# Recognizing a loop between helices on a ferritin-like protein

An antibody at this site on a bacterial ferritin-like domain-containing protein must cover greasy side chains without stranding the charges beside them. Methionine, leucine and tryptophan lie among aspartates in a partly looped segment, while neighbouring helices present tyrosine, lysine and arginine.

Target: MTNLNLADTLATIKARQWMLTDIDWNAPGADLIRDDQRDDLKAFMSDLMWIEHVGARAFAGLALHAPTEELKEIYRYFHAEEQKHANAELALMKRWNLLEEGEIPCRV

Starting antibody Fv: VH: EVQLVESGGGVVQPGGSLRLSCAASGFDISLSSISWIRQAPGKGLEWVSGINSILDSTYYRDSVKGRFTISRDNSRKTLYLQMNSLRAEDTAVYYCARLGVRDPNGGPMSYWGQGTTVTVSS VL: DIVMTQTPLSLPVTPGEPASISCRSNQDLDSGPTPRYLEWYLQKPGQSPRLLIYKASNRASGVPDRFSGSGAGTDFTLRISRVEAEDVGVYYCMQRNVNPATFGQGTKVDIK

Predicted structure:
Amino acid sequence: MTNLNLADTLATIKARQWMLTDIDWNAPGADLIRDDQRDDLKAFMSDLMWIEHVGARAFAGLALHAPTEELKEIYRYFHAEEQKHANAELALMKRWNLLEEGEIPCRV
Amino acid sequence: EVQLVESGGGVVQPGGSLRLSCAASGFDISLSSISWIRQAPGKGLEWVSGINSILDSTYYRDSVKGRFTISRDNSRKTLYLQMNSLRAEDTAVYYCARLGVRDPNGGPMSYWGQGTTVTVSS
Amino acid sequence: DIVMTQTPLSLPVTPGEPASISCRSNQDLDSGPTPRYLEWYLQKPGQSPRLLIYKASNRASGVPDRFSGSGAGTDFTLRISRVEAEDVGVYYCMQRNVNPATFGQGTKVDIK
Repeated sequence: MTNLNLADTLATIKARQWMLTDIDWNAPGADLIRDDQRDDLKAFMSDLMWIEHVGARAFAGLALHAPTEELKEIYRYFHAEEQKHANAELALMKRWNLLEEGEIPCRV
Repeated sequence: EVQLVESGGGVVQPGGSLRLSCAASGFDISLSSISWIRQAPGKGLEWVSGINSILDSTYYRDSVKGRFTISRDNSRKTLYLQMNSLRAEDTAVYYCARLGVRDPNGGPMSYWGQGTTVTVSS
Repeated sequence: DIVMTQTPLSLPVTPGEPASISCRSNQDLDSGPTPRYLEWYLQKPGQSPRLLIYKASNRASGVPDRFSGSGAGTDFTLRISRVEAEDVGVYYCMQRNVNPATFGQGTKVDIK
């Protein structure tokens, strides 16, 4: 357990891939957000999206310089994971009515 | 509870047009991915078109591209499939479906309507 | 488009016995950004399809554990360990790795 096997790691990553559409974005709980919380929540979620995009760019760079094809493919999956997290945060902001139709949050 | 109900099927001549509707309840179609899937009489399932509302993207199989248009009307909670230039091979039962959505007990489920029948006869 | 090929197309079974259905793709389903979105569906007579297996090997909610999926790459199998009379219908494999999603031809499972 102290050494990574890149082939086994890649196989696990592939088996665990997910799509945004796998998630039920209509789940209950949105009505628990009070009106006085909305500006702070929007700012927090916008910052989270920005952090996810920074992470995605970092993994894209790591993939470019990866020394093996297996590690390069691993970094490509990590890049995609960060992008999915940013899109999930966007979906939550839409679910919570924090955005106007077509609005893109700051720092996107 | 999630429900999908198709309507708008009928009999049309080749070259005709028809608009199918998929009435959705129990979920917000603007936050969903929904597909049209058809089944010709005595034949298998065939994916036709899909919309991913989270990413604002639409998709079509090659044989219907340019003839069919998928769209949604959020205020009516309805998805549409506009079918133009219909051909005999478009004869099928048409389903709308939400594929791969996680249920409360942890595993993905699919939600399908009961289907609406389109017959293109010469 | 990814072509999915099922064998057999017709599978007569005796209740209590095992059954297997093969699904082959003309492209590797373990590659690309959305790998292993291989699913199995059952359409019972007169009904809409029902998801059985997702991501090649995971049972969907409410699916009995006599159903299992396996395989990798281009070769996938649905196995029913002990067929029951209620398992009659048409089984489809489907990939949604890439659009357009594509189904196999179907395997009709009937009681002998």

Antibody residues are marked HC (heavy chain) or LC (light chain) and numbered sequentially along each chain. Unmarked residues belong to the target. Initially, HC L31, HC I54 and HC L55 cover a patch around L20, W25 and A91. HC R98 and LC R96 form salt bridges with D24 and D22, respectively, and CDR-L1 reaches from M19 to Y77.

Every structure and effect on binding here comes from computation, not experiment. Each trial mutates the incumbent, the best design so far.

## Trial 1

HC F27M changes a CDR-H1 residue that grazes N26. HC I54T puts a hydroxyl in CDR-H2, where isoleucine rests against W25 and A91 and makes a backbone hydrogen bond to K94. LC G32R replaces a CDR-L1 glycine whose backbone bonds to Y77.

The variant ranks far lower and cannot be placed reliably on the target. Lost hydrophobic surface or crowding near Y77 could be responsible.

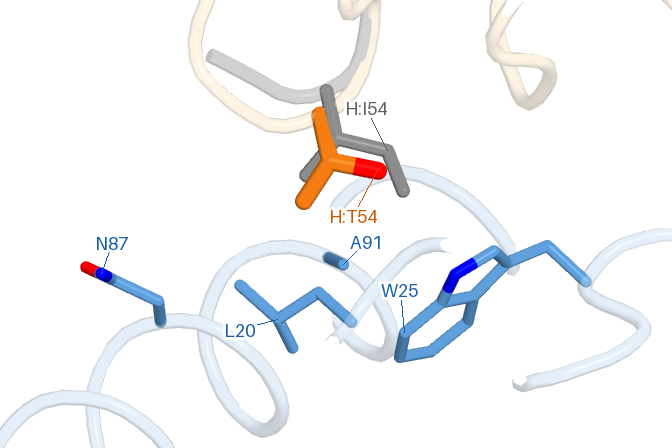
HC I54T beside L20, W25, N87 and A91, with the old side chain gray, the new one orange and target residues blue. In every panel, a dashed line is a polar contact in that particular model; the discussion ignores those that don't recur across predictions.

## Trial 2

HC I54F enlarges the side chain against W25 and A91. LC Y37D replaces a CDR-L1 tyrosine that contacts W18, M19 and D22, hydrogen-bonding to D22 and the backbone of Q17 and M19.

The pair is expected to reduce affinity sharply. No dependable pose emerges, but exchanging an aromatic hydrogen-bond donor for a carboxylate beside D22 plausibly sacrifices packing and adds repulsion.

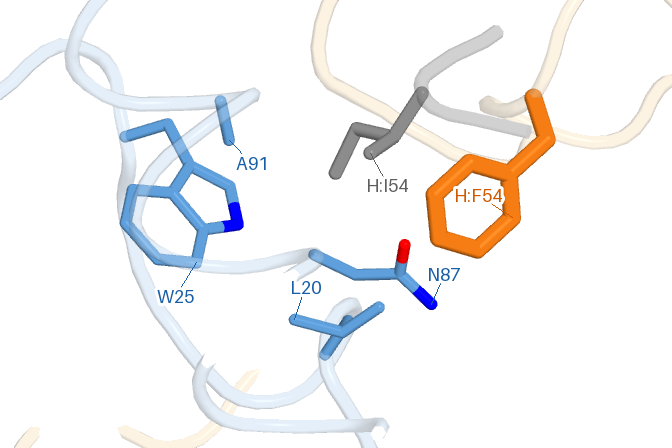
HC I54F laid onto the incumbent's pose, near L20, W25, N87 and A91.

## Trial 3

HC L31F makes a CDR-H1 contact with W25 and R95 aromatic. HC D103T removes a CDR-H3 charge that has no steady partner on the target.

The modelled interaction gets stronger, and both mutations are carried forward. HC F31 keeps the leucine's partners and adds K94. HC I54 gains T21 but loses its bond to K94, while HC R98 and HC V101 release D24. The ring may suit the long aliphatic stems of K94 and R95, and less negative charge may help near the target's aspartates. Neither effect is isolated.

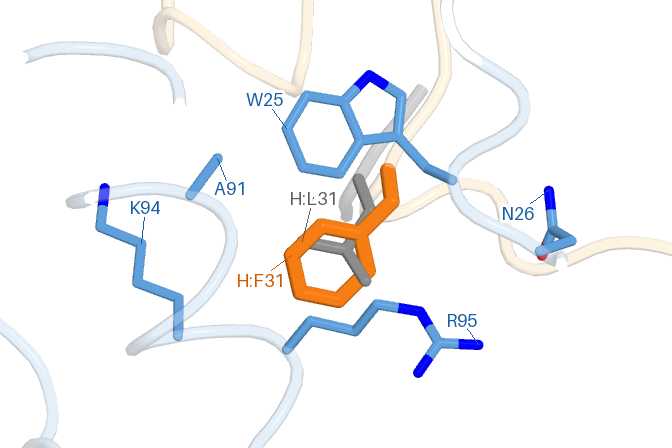
HC L31F among W25, N26, A91, K94 and R95.

## Trial 4

HC G100F adds a ring where CDR-H3 skims T21 and D22. LC T34G removes a CDR-L1 side chain that lies against M19.

This variant is expected to be a much weaker binder, and its placement is uncertain. Removing glycine from one loop and adding it to another could disturb either conformation, besides uncovering M19.

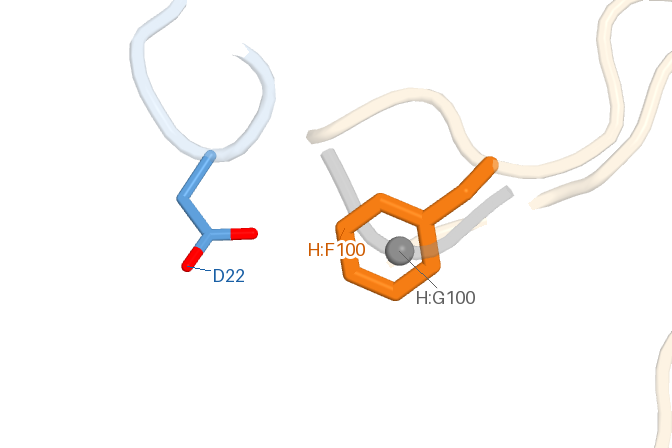
HC G100F beside D22.

## Trial 5

HC R102K keeps the positive charge of a CDR-H3 residue bonded backbone to backbone with D22. LC V98G strips a CDR-L3 side chain lacking steady target contact.

The design ranks lower. HC K102 only brushes D22, and LC G98 stays disengaged. The lost hydrogen bond may matter, or glycine may loosen CDR-L3.

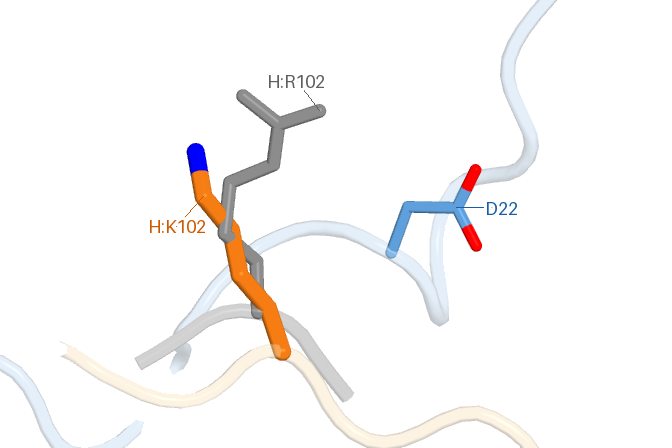
HC R102K next to D22.

## Trial 6

HC R102K, at the backbone contact with D22, now accompanies LC D30T and LC S31K. In CDR-L1, the aspartate makes a backbone hydrogen bond to K14 and the serine lightly touches Y77.

By the model, binding becomes much less likely. Without a trustworthy pose the cause is unclear, though a more positive CDR-L1 might be unwelcome near K14 and R76.

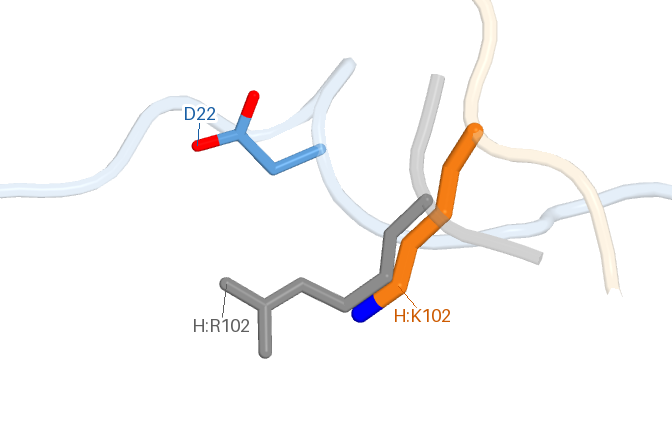
HC R102K and the target's D22.

## Trial 7

HC G100S and HC P104I alter CDR-H3, where glycine grazes T21 and D22 and proline grazes D24. LC R36L removes a CDR-L1 charge at the edge of A15.

The modelled interaction gets far weaker, leaving no credible pose. Such marginal contacts explain little, but replacing both glycine and proline may reshape the loop.

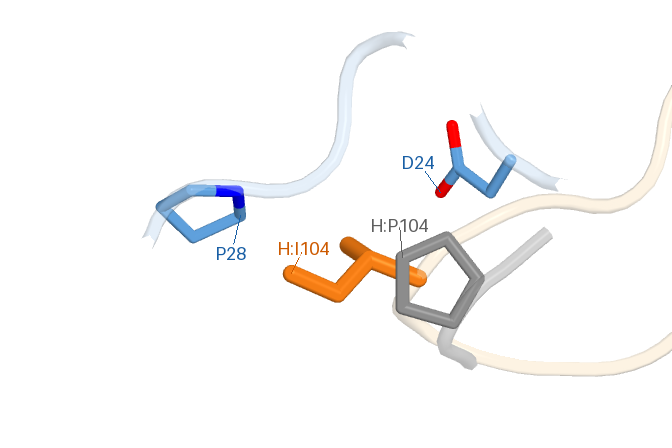
HC P104I near D24 and P28.

## Trial 8

HC L55F enlarges a CDR-H2 side chain seated against L20 and N87. LC R36G removes the arginine that just reaches A15.

These mutations are expected to reduce affinity. HC F55 retains its partners and adds L90, while LC G36 makes no steady contact. HC I54 shifts from L20 and T21 toward A91 and K94, and HC S32 bonds to N26. That shift, or a floppier CDR-L1, may outweigh the added contacts.

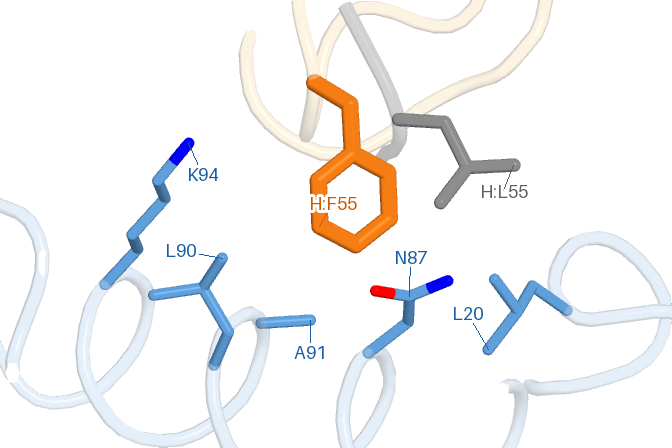
HC L55F with L20, N87, L90, A91 and K94.

## Trial 9

HC R102K again changes the residue whose backbone bonds to D22. HC P104S replaces the proline skimming D24, and LC P100T replaces a CDR-L3 proline without steady target contact.

The variant ranks higher and becomes the incumbent. HC K102 now lies along D22, I23 and D24, whereas HC S104 and LC T100 gain no contacts. LC P33 settles against R76, Y77 and A80. Meanwhile HC S33 eases off T21, HC I54 leaves L20, and LC D30 loses its bond to K14.

Lysine suits this acidic stretch, but it also appears in lower-ranking variants. Replacing one or both prolines may be what lets the loops fit differently.

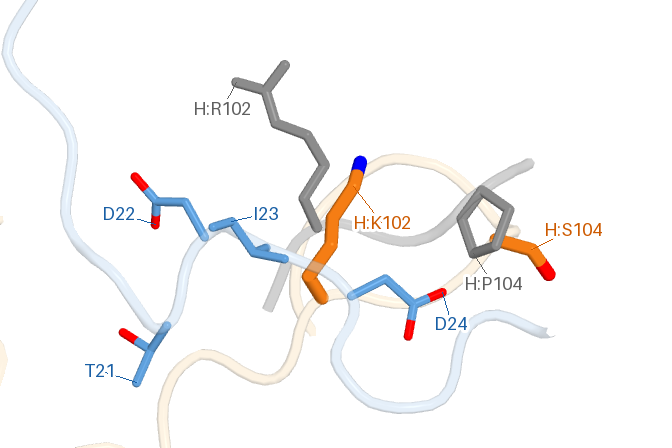
HC R102K and HC P104S alongside T21, D22, I23 and D24.

## Trial 10

HC K102D reverses the charge lying along D22, I23 and D24. HC S33Y enlarges a CDR-H1 residue just touching T21, and LC D30N neutralizes one close to K14 and Y77.

A weaker binder is expected. HC D102 keeps only a glancing contact with D24, consistent with repulsion between carboxylates. HC Y33 and LC N30 remain peripheral, and a new salt bridge from LC K55 to D22 does not compensate.

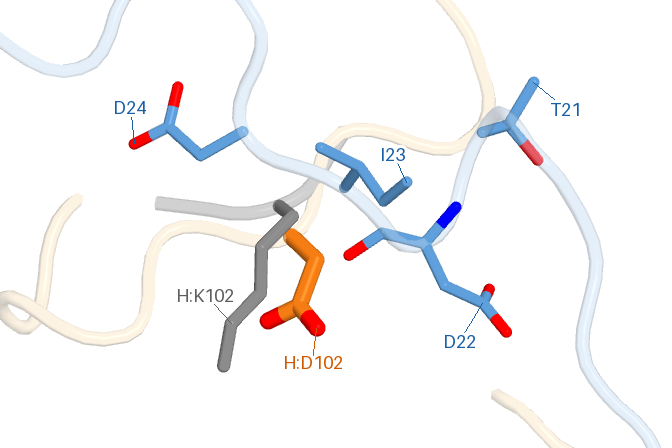
HC K102D facing T21, D22, I23 and D24.

## Trial 11

HC F31L restores leucine where the ring now rests on K94 and R95. HC G100F replaces the glycine grazing T21.

The ranking is essentially unchanged, so the incumbent stays. HC L31 contacts A91, K94 and R95, and HC F100 meets T21. CDR-H2 trades contacts with L20 and W25 for L90, A91 and K94. Gains and losses may cancel. Evidently HC F100 can be accommodated in this setting, and HC F31 is not indispensable.

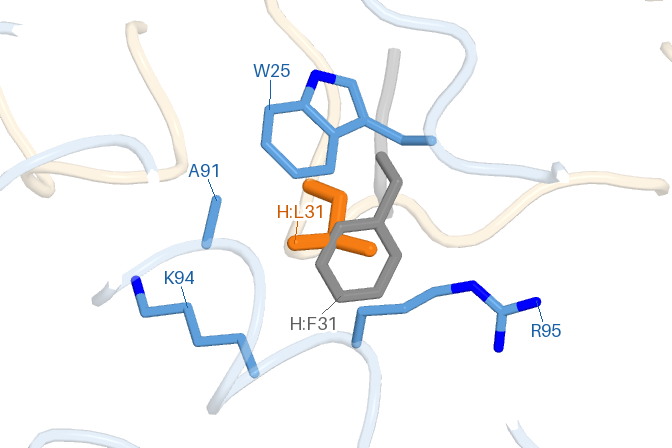
HC F31L amid W25, A91, K94 and R95.

## Trial 12

HC S33N lengthens the side chain near T21, and LC D30A trims the one near K14 and Y77. LC G32V adds branching where the backbone bonds to Y77.

The model makes this design less likely to bind. Yet HC N33 sits against T21, and both LC A30 and LC V32 form backbone hydrogen bonds to Y77. The contacts do not explain the decline, although valine might strain a turn suited to glycine.

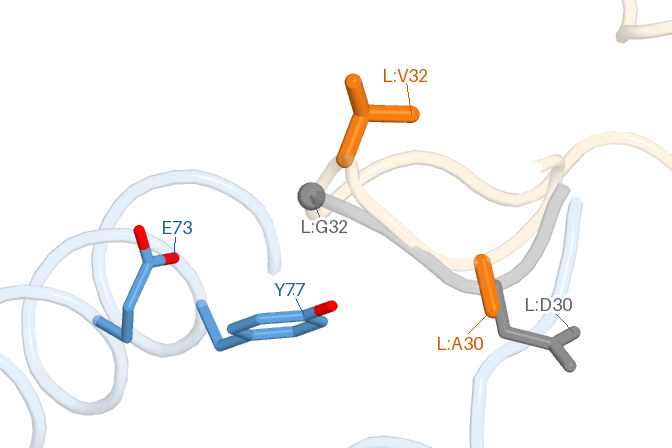
LC D30A and LC G32V near E73 and Y77.

## Trial 13

HC F31Y adds a hydroxyl to the ring against K94 and R95. LC G32V replaces the glycine bonded to Y77, and LC P33I replaces the proline covering R76, Y77 and A80.

The modelled interaction weakens. HC Y31 contacts W25 and R95. LC V32 keeps the backbone bond and leans on R76 and Y77, but LC I33 loses steady contact. HC L55 also leaves N87, and HC K102 leaves I23. Losing the proline's compact fit against the helix is one plausible cost.

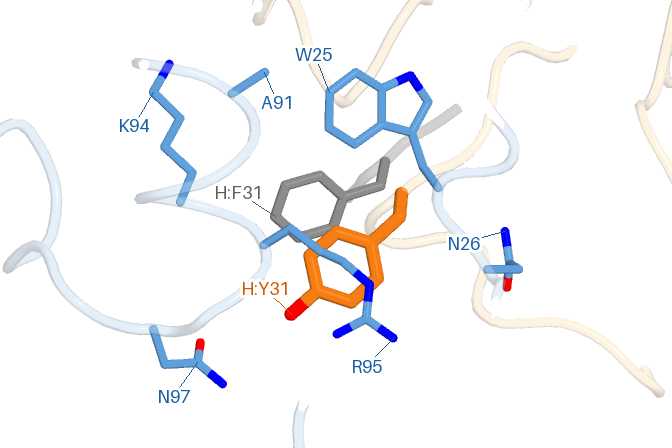
HC F31Y with W25, N26, A91, K94, R95 and N97.

## Trial 14

HC I54A shortens the side chain against T21 and W25. LC Y37W replaces the tyrosine that covers M19 and hydrogen-bonds to D22. LC R96T removes a CDR-L3 arginine now only skirting M19 and T21.

Predicted affinity falls steeply, and no reliable arrangement is found. Alanine probably leaves hydrophobic surface uncovered, while tryptophan is bulkier than tyrosine and lacks its hydroxyl.

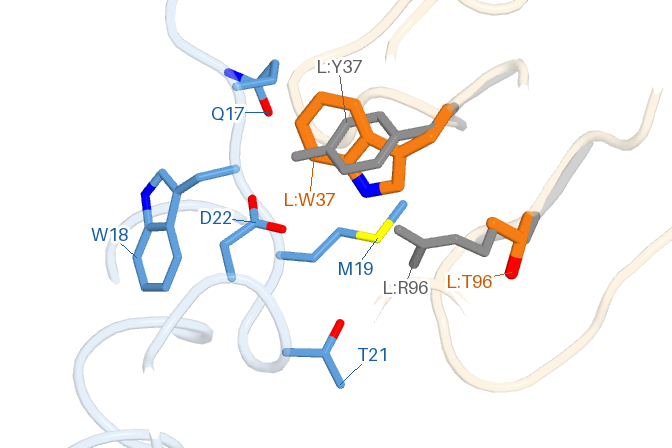
LC Y37W and LC R96T laid onto the incumbent's pose, beside Q17, W18, M19, T21 and D22.

## Trial 15

HC D28T changes a CDR-H1 residue brushing N26. LC G32E introduces charge at the backbone contact with Y77, and LC R96H replaces the arginine bordering M19 and T21.

The variant ranks far below the incumbent. HC T28 remains marginal, and LC E32 loses the hydrogen bond, merely grazing R76 and Y77. LC H96 meets M19, LC P35 reaches W18, and LC K55 pairs with D22. Disruption at Y77 may outweigh these additions.

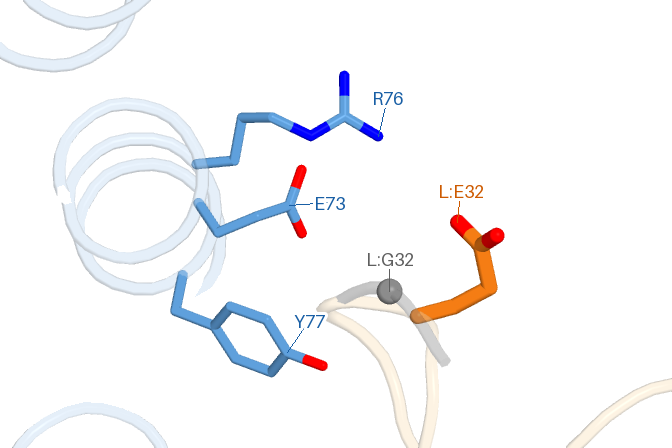
LC G32E beside E73, R76 and Y77.

## What the target wants

The best design comes from trial 9 and carries HC L31F, HC R102K, HC D103T, HC P104S and LC P100T. It ranks far higher than the start, with moderate confidence in its predicted interface.

Final Fv: VH: EVQLVESGGGVVQPGGSLRLSCAASGFDISFSSISWIRQAPGKGLEWVSGINSILDSTYYRDSVKGRFTISRDNSRKTLYLQMNSLRAEDTAVYYCARLGVKTSNGGPMSYWGQGTTVTVSS VL: DIVMTQTPLSLPVTPGEPASISCRSNQDLDSGPTPRYLEWYLQKPGQSPRLLIYKASNRASGVPDRFSGSGAGTDFTLRISRVEAEDVGVYYCMQRNVNTATFGQGTKVDIK

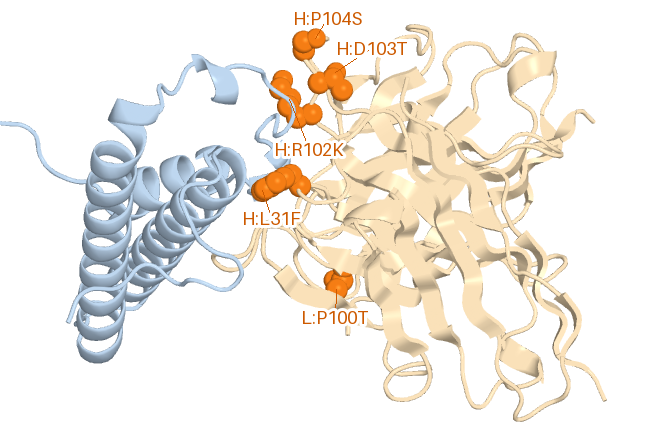
The final complex, with the target pale blue, the antibody pale orange and side chains that differ from the start as orange spheres.

On the heavy chain, the predictions favor hydrophobic side chains: HC F31 against K94 and R95, HC I54 against T21 and W25, and HC L55 against L20 and N87. Complementary charges accompany them, with HC D56 pairing with K94 and HC K102 following D22 through D24, the latter favored only alongside the proline replacements.

On the light chain, they favor a compact CDR-L1. LC G32 bonds through its backbone to Y77, LC P33 fits against the same helix, and LC P35 covers Q17 and M19. LC Y37 supplies a ring for M19 and a hydrogen bond for D22, while LC V98 adds nonpolar contact with M19.

Because the mutations come in groups, the cautions are inferences. The predictions disfavor negative charge at HC position 102, larger residues at LC position 32, replacement of HC I54 or LC Y37, and new glycines in the light-chain loops.